Q: Which surface of the target, a DUF4649 family protein from Lactococcus, does this minibinder cover?

The target: MLKLKIRMTNGGTYDDEFENVSEFVSLMLDDFPPMDDADEILDVEIDGEKYEFSGTANELYYELVNKK

The starting binder: NFYNINLALLSRRERREFLRIIRIVRRKLRRRIEEILREAEEAAEEEEVSEEEAEEIARKRIRRLLRRASHYLYRKYLKLLAEARRQ

Backbone model:
């Protein structure tokens, strides 16, 4: 379970969740991405544990796609 | 999860832009739904799953697709709304 807290570039925040990293990566490439590349990632939780990350959604995408 | 979109809160220009986005989303949804249904038909013809199983899989994929499209539209609405508040 991947849970994210996201801040849109114009200030609003929202949460989203994904069954796993593969789903997140796949959705970021799909027709209706769950967030914009430039949106800020405020919090990352993977399988119930905090994942230390700071940056944009696009940066998180690349960090996670590079993990096996 | 239900998203609340109130077009009255947008200017006329922003409403036109949101309607443009809706047309794009509808076109993409039509294409993706047709693809999902074709893949389900192919899976049933190849006997990978039953016709009933293929239909259920397709329904779940379409439901998920519509949920993601709704979330996407809501995010676009919120960005337009925030721009309206600044002006």
């Amino acid at each position: 379970m991947l849970k994210l807290k996201i801040r849109m570039t114009n200030g609003g925040t929202y949460d989203d969740e994904f069954e796993n990293v593969s789903e997140f990566v796949s959705l970021m490439l799909d027709d209706f991405p769950p967030m914009d590349d430039a949106d800020e990632i405020l919090d990352v939780e993977i399988d119930g544990e905090k994942y230390e990350f700071s940056g944009t959604a696009n940066e998180l995408y690349y960090e996670l796609v590079n993990k096996k | 999860n239900f998203y609340n979109i109130n077009l009255a809160l947008l200017s006329r220009r922003e409403r036109r832009e949101f309607l443009r986005i809706i047309r794009i989303v509808r076109r993409k949804l039509r294409r993706r739904i047709e693809e999902i249904l074709r893949e389900a038909e192919e899976a049933a013809e190849e006997e990978e799953v039953s016709e009933e199983e293929a239909e259920e899989i397709a329904r779940k994929r379409i439901r998920r697709l519509l949920r993601r499209a709704s979330h996407y539209l809501y995010r676009k609405y919120l960005k337009l709304l925030a721009e309206a508040r600044r002006q």

A: Two binder helices cover the target's loop from D30 to D36, with hydrophobic F32, P33 and P34 between acidic residues. The second also reaches target M8, N10, Y14, D16, E23 and L27. All structures, and all gains or losses in binding, are computed rather than measured.

Q: Binder A69, in the second helix, rests against target F32. What is the predicted outcome of A69->I?

A: A reduction. Isoleucine still touches F32, but binder L29 and L65 lose it, suggesting that extra bulk displaces the ring from its pocket.

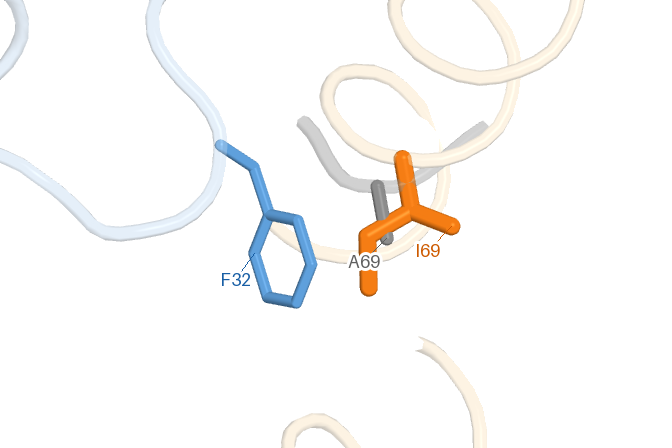
A69->I beside target F32, with the old side chain gray, the new orange and target residues blue. In every panel, a dashed line is a polar contact in that particular model; the text goes by what most predictions agree on, which may be fewer bonds.

Q: Binder K28 touches target D31 and F32, and L65 touches F32. Binder R75 contacts target Y14 and P33 through D36. Is K28->H/L65->T/R75->G predicted to improve on the current lead?

A: No, it is a large step backward, with no reliable binding arrangement. Losing arginine's many contacts may matter, but the mutations cannot be separated.

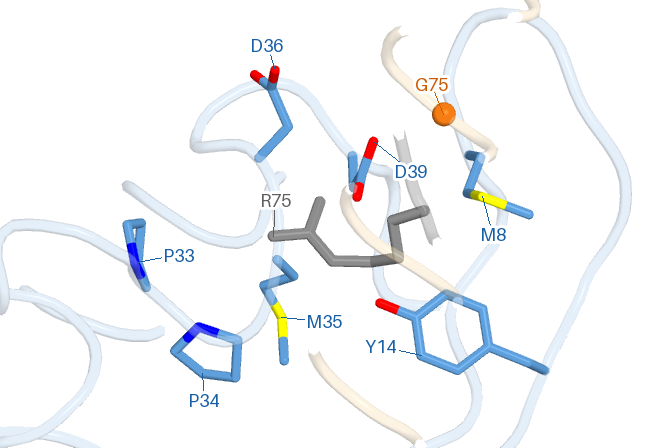
R75->G with target Y14, P33, P34, M35 and D36.

Q: Binder R31 forms a salt bridge with target D31, which binder R32 grazes, while L78 meets target M8. Which way does predicted binding move with R31->I/R32->I/L78->R?

A: Downward. The bridge disappears, I32 lies against D31, and R78 only skims M8. Pairing hydrophobic with charged side chains could be costly at either site.

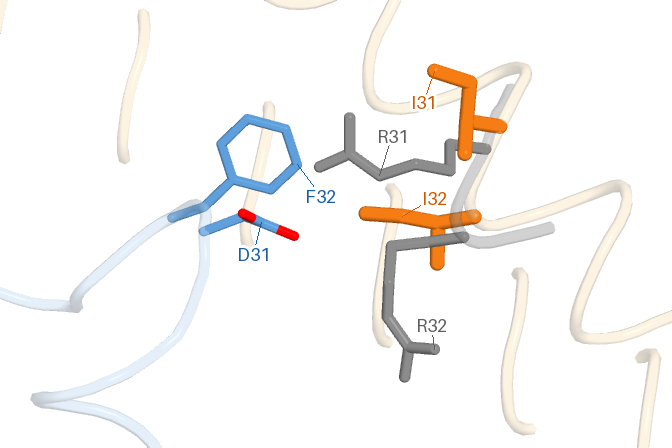
R31->I and R32->I near target D31 and F32.

Q: Binder R31 pairs with target D31, H71 lies against target Y14 and P34, and A82 brushes target N10. Should R31->Y/H71->M/A82->L raise or lower binding?

A: Neither, most likely. Y31 makes no lasting contact, M71 grazes target D16, and L82 settles against N10. The bridge appears dispensable, unless gains mask its loss.

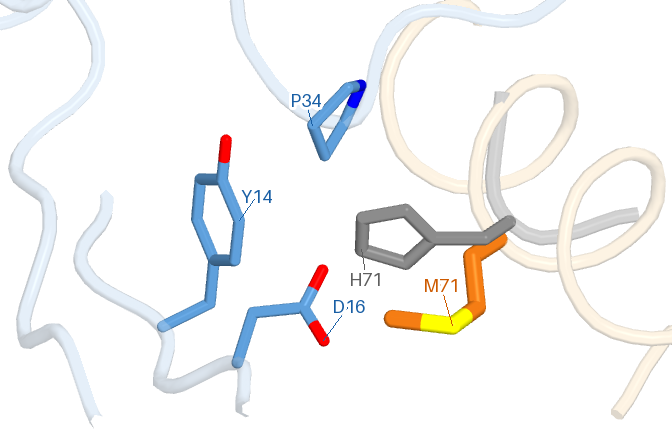
H71->M with target Y14, D16 and P34.

Q: Binder K79 touches target N10 and pairs with D36. Would K79->M bind less well?

A: No, about as well in the prediction. Methionine brushes target M8, T9, N10 and D36. Binder R75 and K76 still pair with D36, perhaps making a third charge unnecessary.

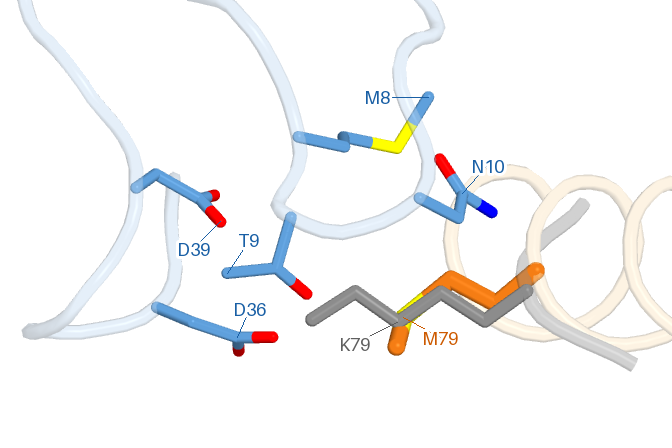
K79->M near target M8, T9, N10 and D36.

Q: Binder R68 pairs with target D16 and leans on L27. Does R68->P weaken the predicted hold?

A: Yes, greatly, and no dependable complex emerges. Proline removes the charge and probably distorts the second helix.

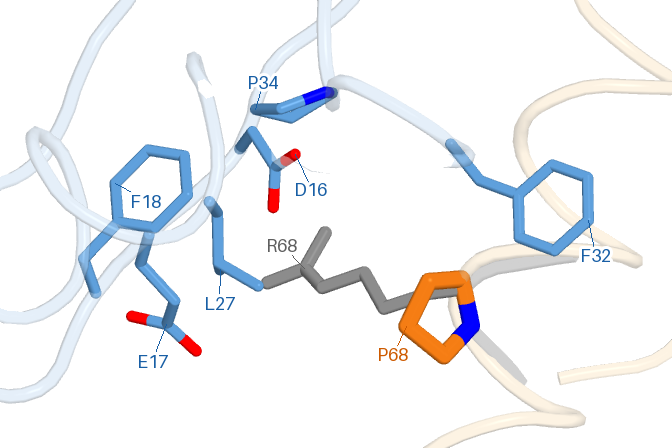
R68->P among target D16, L27, F32 and P34.

Q: Back at binder A69, against target F32, what is the predicted outcome of A69->L?

A: A reduction. Despite new polar contacts elsewhere, binder L29 and L65 again lose F32. Both larger side chains seem to crowd the pocket.

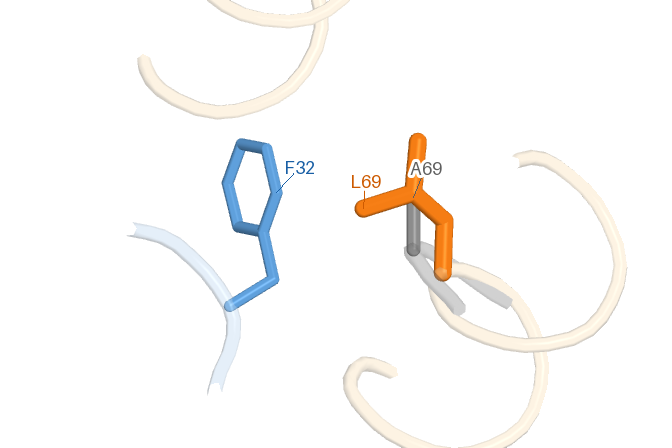
A69->L beside target F32.

Q: Binder L78 rests on target M8. Is L78->Y an expected improvement?

A: No, roughly equal. Tyrosine keeps M8 and adds target G11 and G12, but binder H71 loses target P34 and K79 loses N10. These changes may cancel.

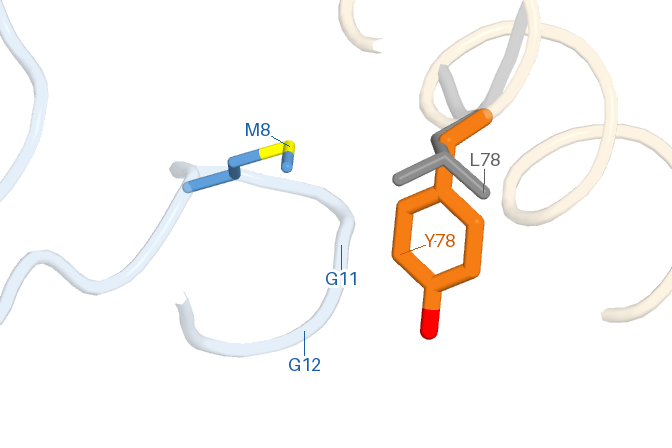
L78->Y with target M8, G11 and G12.

Q: Binder H71 touches target Y14 and P34. Where does H71->F move predicted binding?

A: Upward, and this mutant becomes the current lead. Phenylalanine keeps only Y14, and binder L78 and K79 also shed contacts, so the gain is not from wider coverage. A less polar aromatic ring may suit the tyrosine better.

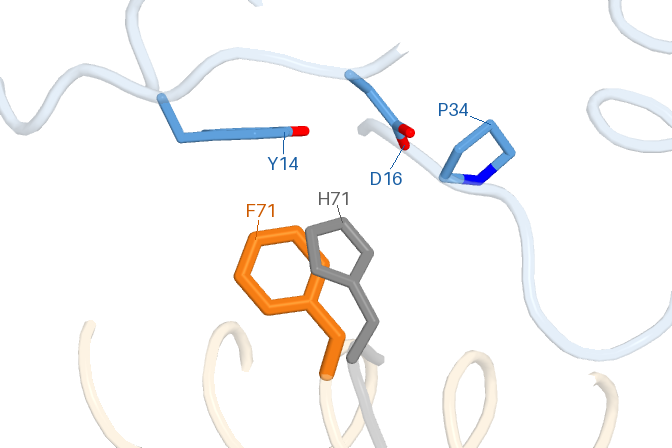
H71->F with target Y14, D16 and P34.

Q: Binder A8 sits in a loop without steady target contact. Would A8->S be expected to raise or lower binding?

A: Neither. Serine also stays off the target, which probably explains it, although binder L78 regains target M8.

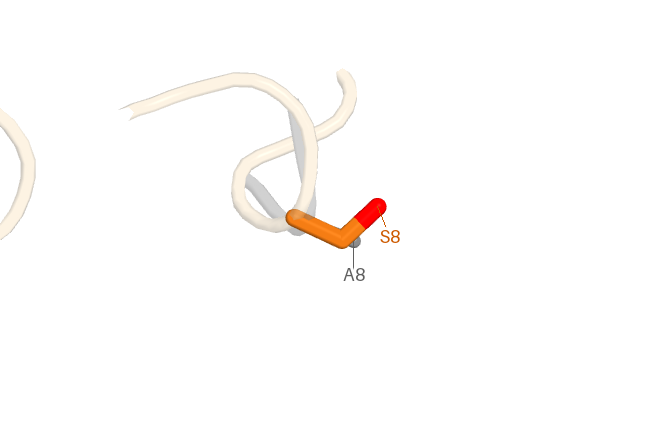
A8->S, with no target residue close enough to draw.

Q: Binder R32 grazes target D30 and D31, L65 contacts target F32, and F71 meets target Y14. Would R32->V/L65->F/F71->M bind less well?

A: Yes, far less well by prediction, with no trustworthy placement. F65 might crowd the pocket, and M71 gives up the favorable ring, but neither is isolated here.

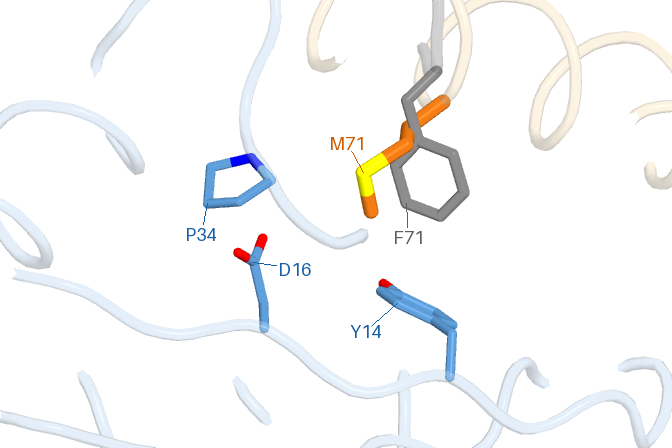
F71->M near target Y14, D16 and P34.

Q: Binder R27, in the first helix, has no lasting target contact. Does R27->M weaken the predicted hold?

A: No, it is unaffected. Methionine makes no steady contact either, so this position seems to contribute little. The current lead keeps arginine.

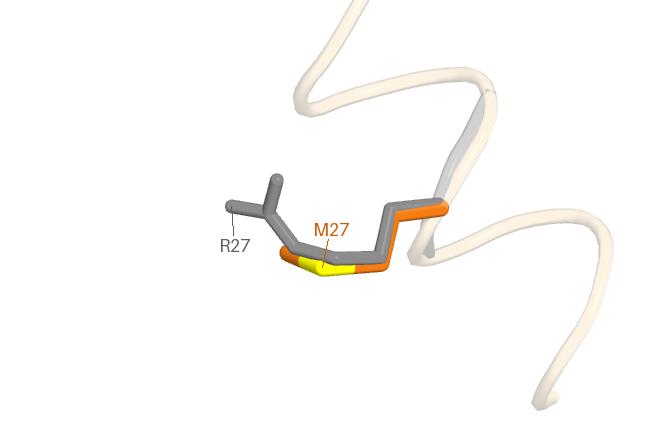
R27->M, with no target residue within drawing range.

Q: Binder L29 touches target F32, R68 pairs with target D16, and K79 skims target T9, N10 and D36. What is predicted for L29->E/R68->Y/K79->S?

A: A large reduction. E29 only grazes F32, and S79 loses contact. Y68 hydrogen-bonds to D16 and touches target L27, F32, P33 and P34, while binder Y72 and R75 lose contacts with P33. Glutamate beside a hydrophobic pocket and an acidic loop is one plausible cause, and tyrosine disturbing its neighbors is another.

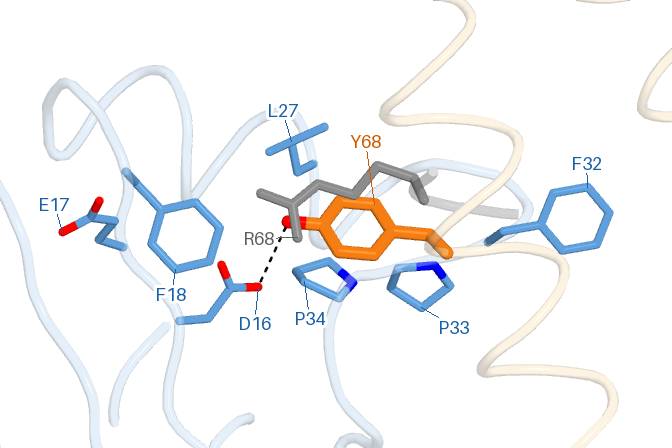
R68->Y among target D16, L27, F32, P33 and P34.

Q: Binder Y72 lies against target F32 and P33. Is Y72->V a predicted improvement?

A: No, a large step backward, leaving the binder's placement uncertain. Valine is probably too short to replace the ring's broad surface, and it favors helices poorly.

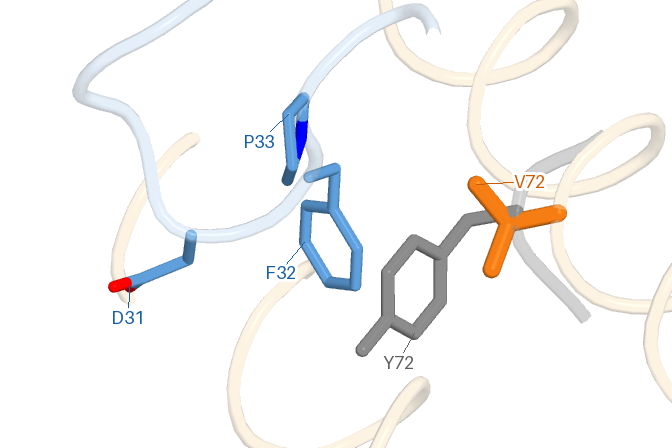
Y72->V beside target D31, F32 and P33.

Q: In the binder's first helix, V25 touches target F32, while I24 and R27 make no steady contact. Which way does predicted binding move with I24->V/V25->A/R27->M?

A: Upward, so all three mutations join F71 in the current lead. A25 still touches F32, while V24 and M27 stay off the target. Alanine may give the ring more room, but the contacts do not explain the gain. Only R27->M appears alone, and it is neutral there.

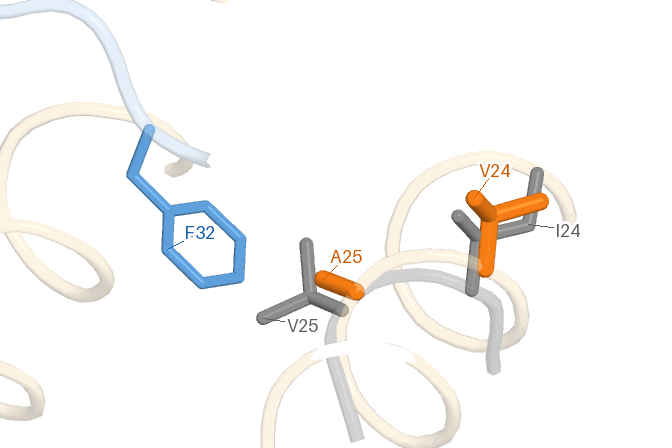
V25->A and I24->V near target F32.

Q: Binder R75 touches target M8, Y14, P34 and M35, hydrogen-bonds to the backbone of P33 and P34, and pairs with D36. Should R75->E raise or lower binding?

A: Lower it sharply, most likely, as no convincing complex results. Glutamate cannot donate those hydrogen bonds and probably repels D36. The earlier glycine mutant also lacks this chemistry.

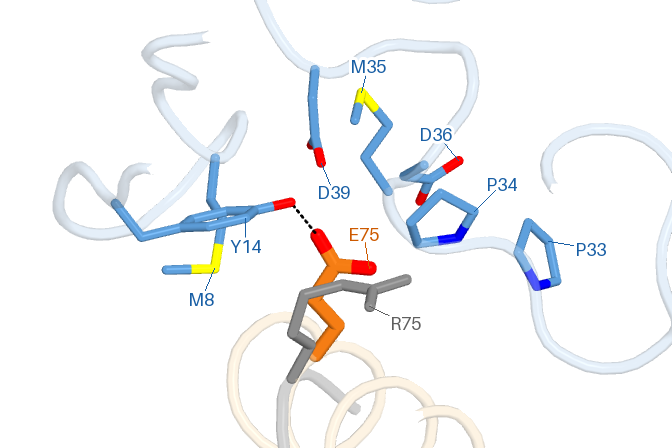
R75->E with target M8, Y14, P33, P34, M35 and D36.

Q: Which design is best overall?

A: The one carrying I24->V/V25->A/R27->M/H71->F, with a confidently modelled interface and far better predicted binding than the start.

Its sequence: NFYNINLALLSRRERREFLRIIRVARMKLRRRIEEILREAEEAAEEEEVSEEEAEEIARKRIRRLLRRASFYLYRKYLKLLAEARRQ

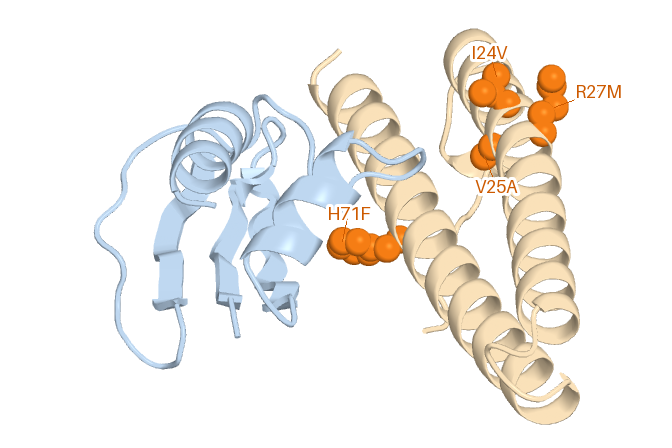
The final complex, with the target pale blue, the binder pale orange and side chains differing from the start as orange spheres.

Q: What does this target want from a binder?

A: The predictions favor a roomy hydrophobic pocket for target F32, lined by binder A25, K28, L29, L65, A69 and Y72, with position 69 kept small. They favor aromatic rings at binder 71, against target Y14, and at 72, against F32 and P33.

Around that core, positive binder residues meet the target's acids: R64 at E23, R68 at D16, and K76 and especially R75 at D36, with R75 also holding the loop's backbone. Binder 78 accepts leucine or tyrosine, and 79 lysine or methionine. The predictions disfavor bulk at binder 69, proline at 68, valine at 72 and negative charge at 75.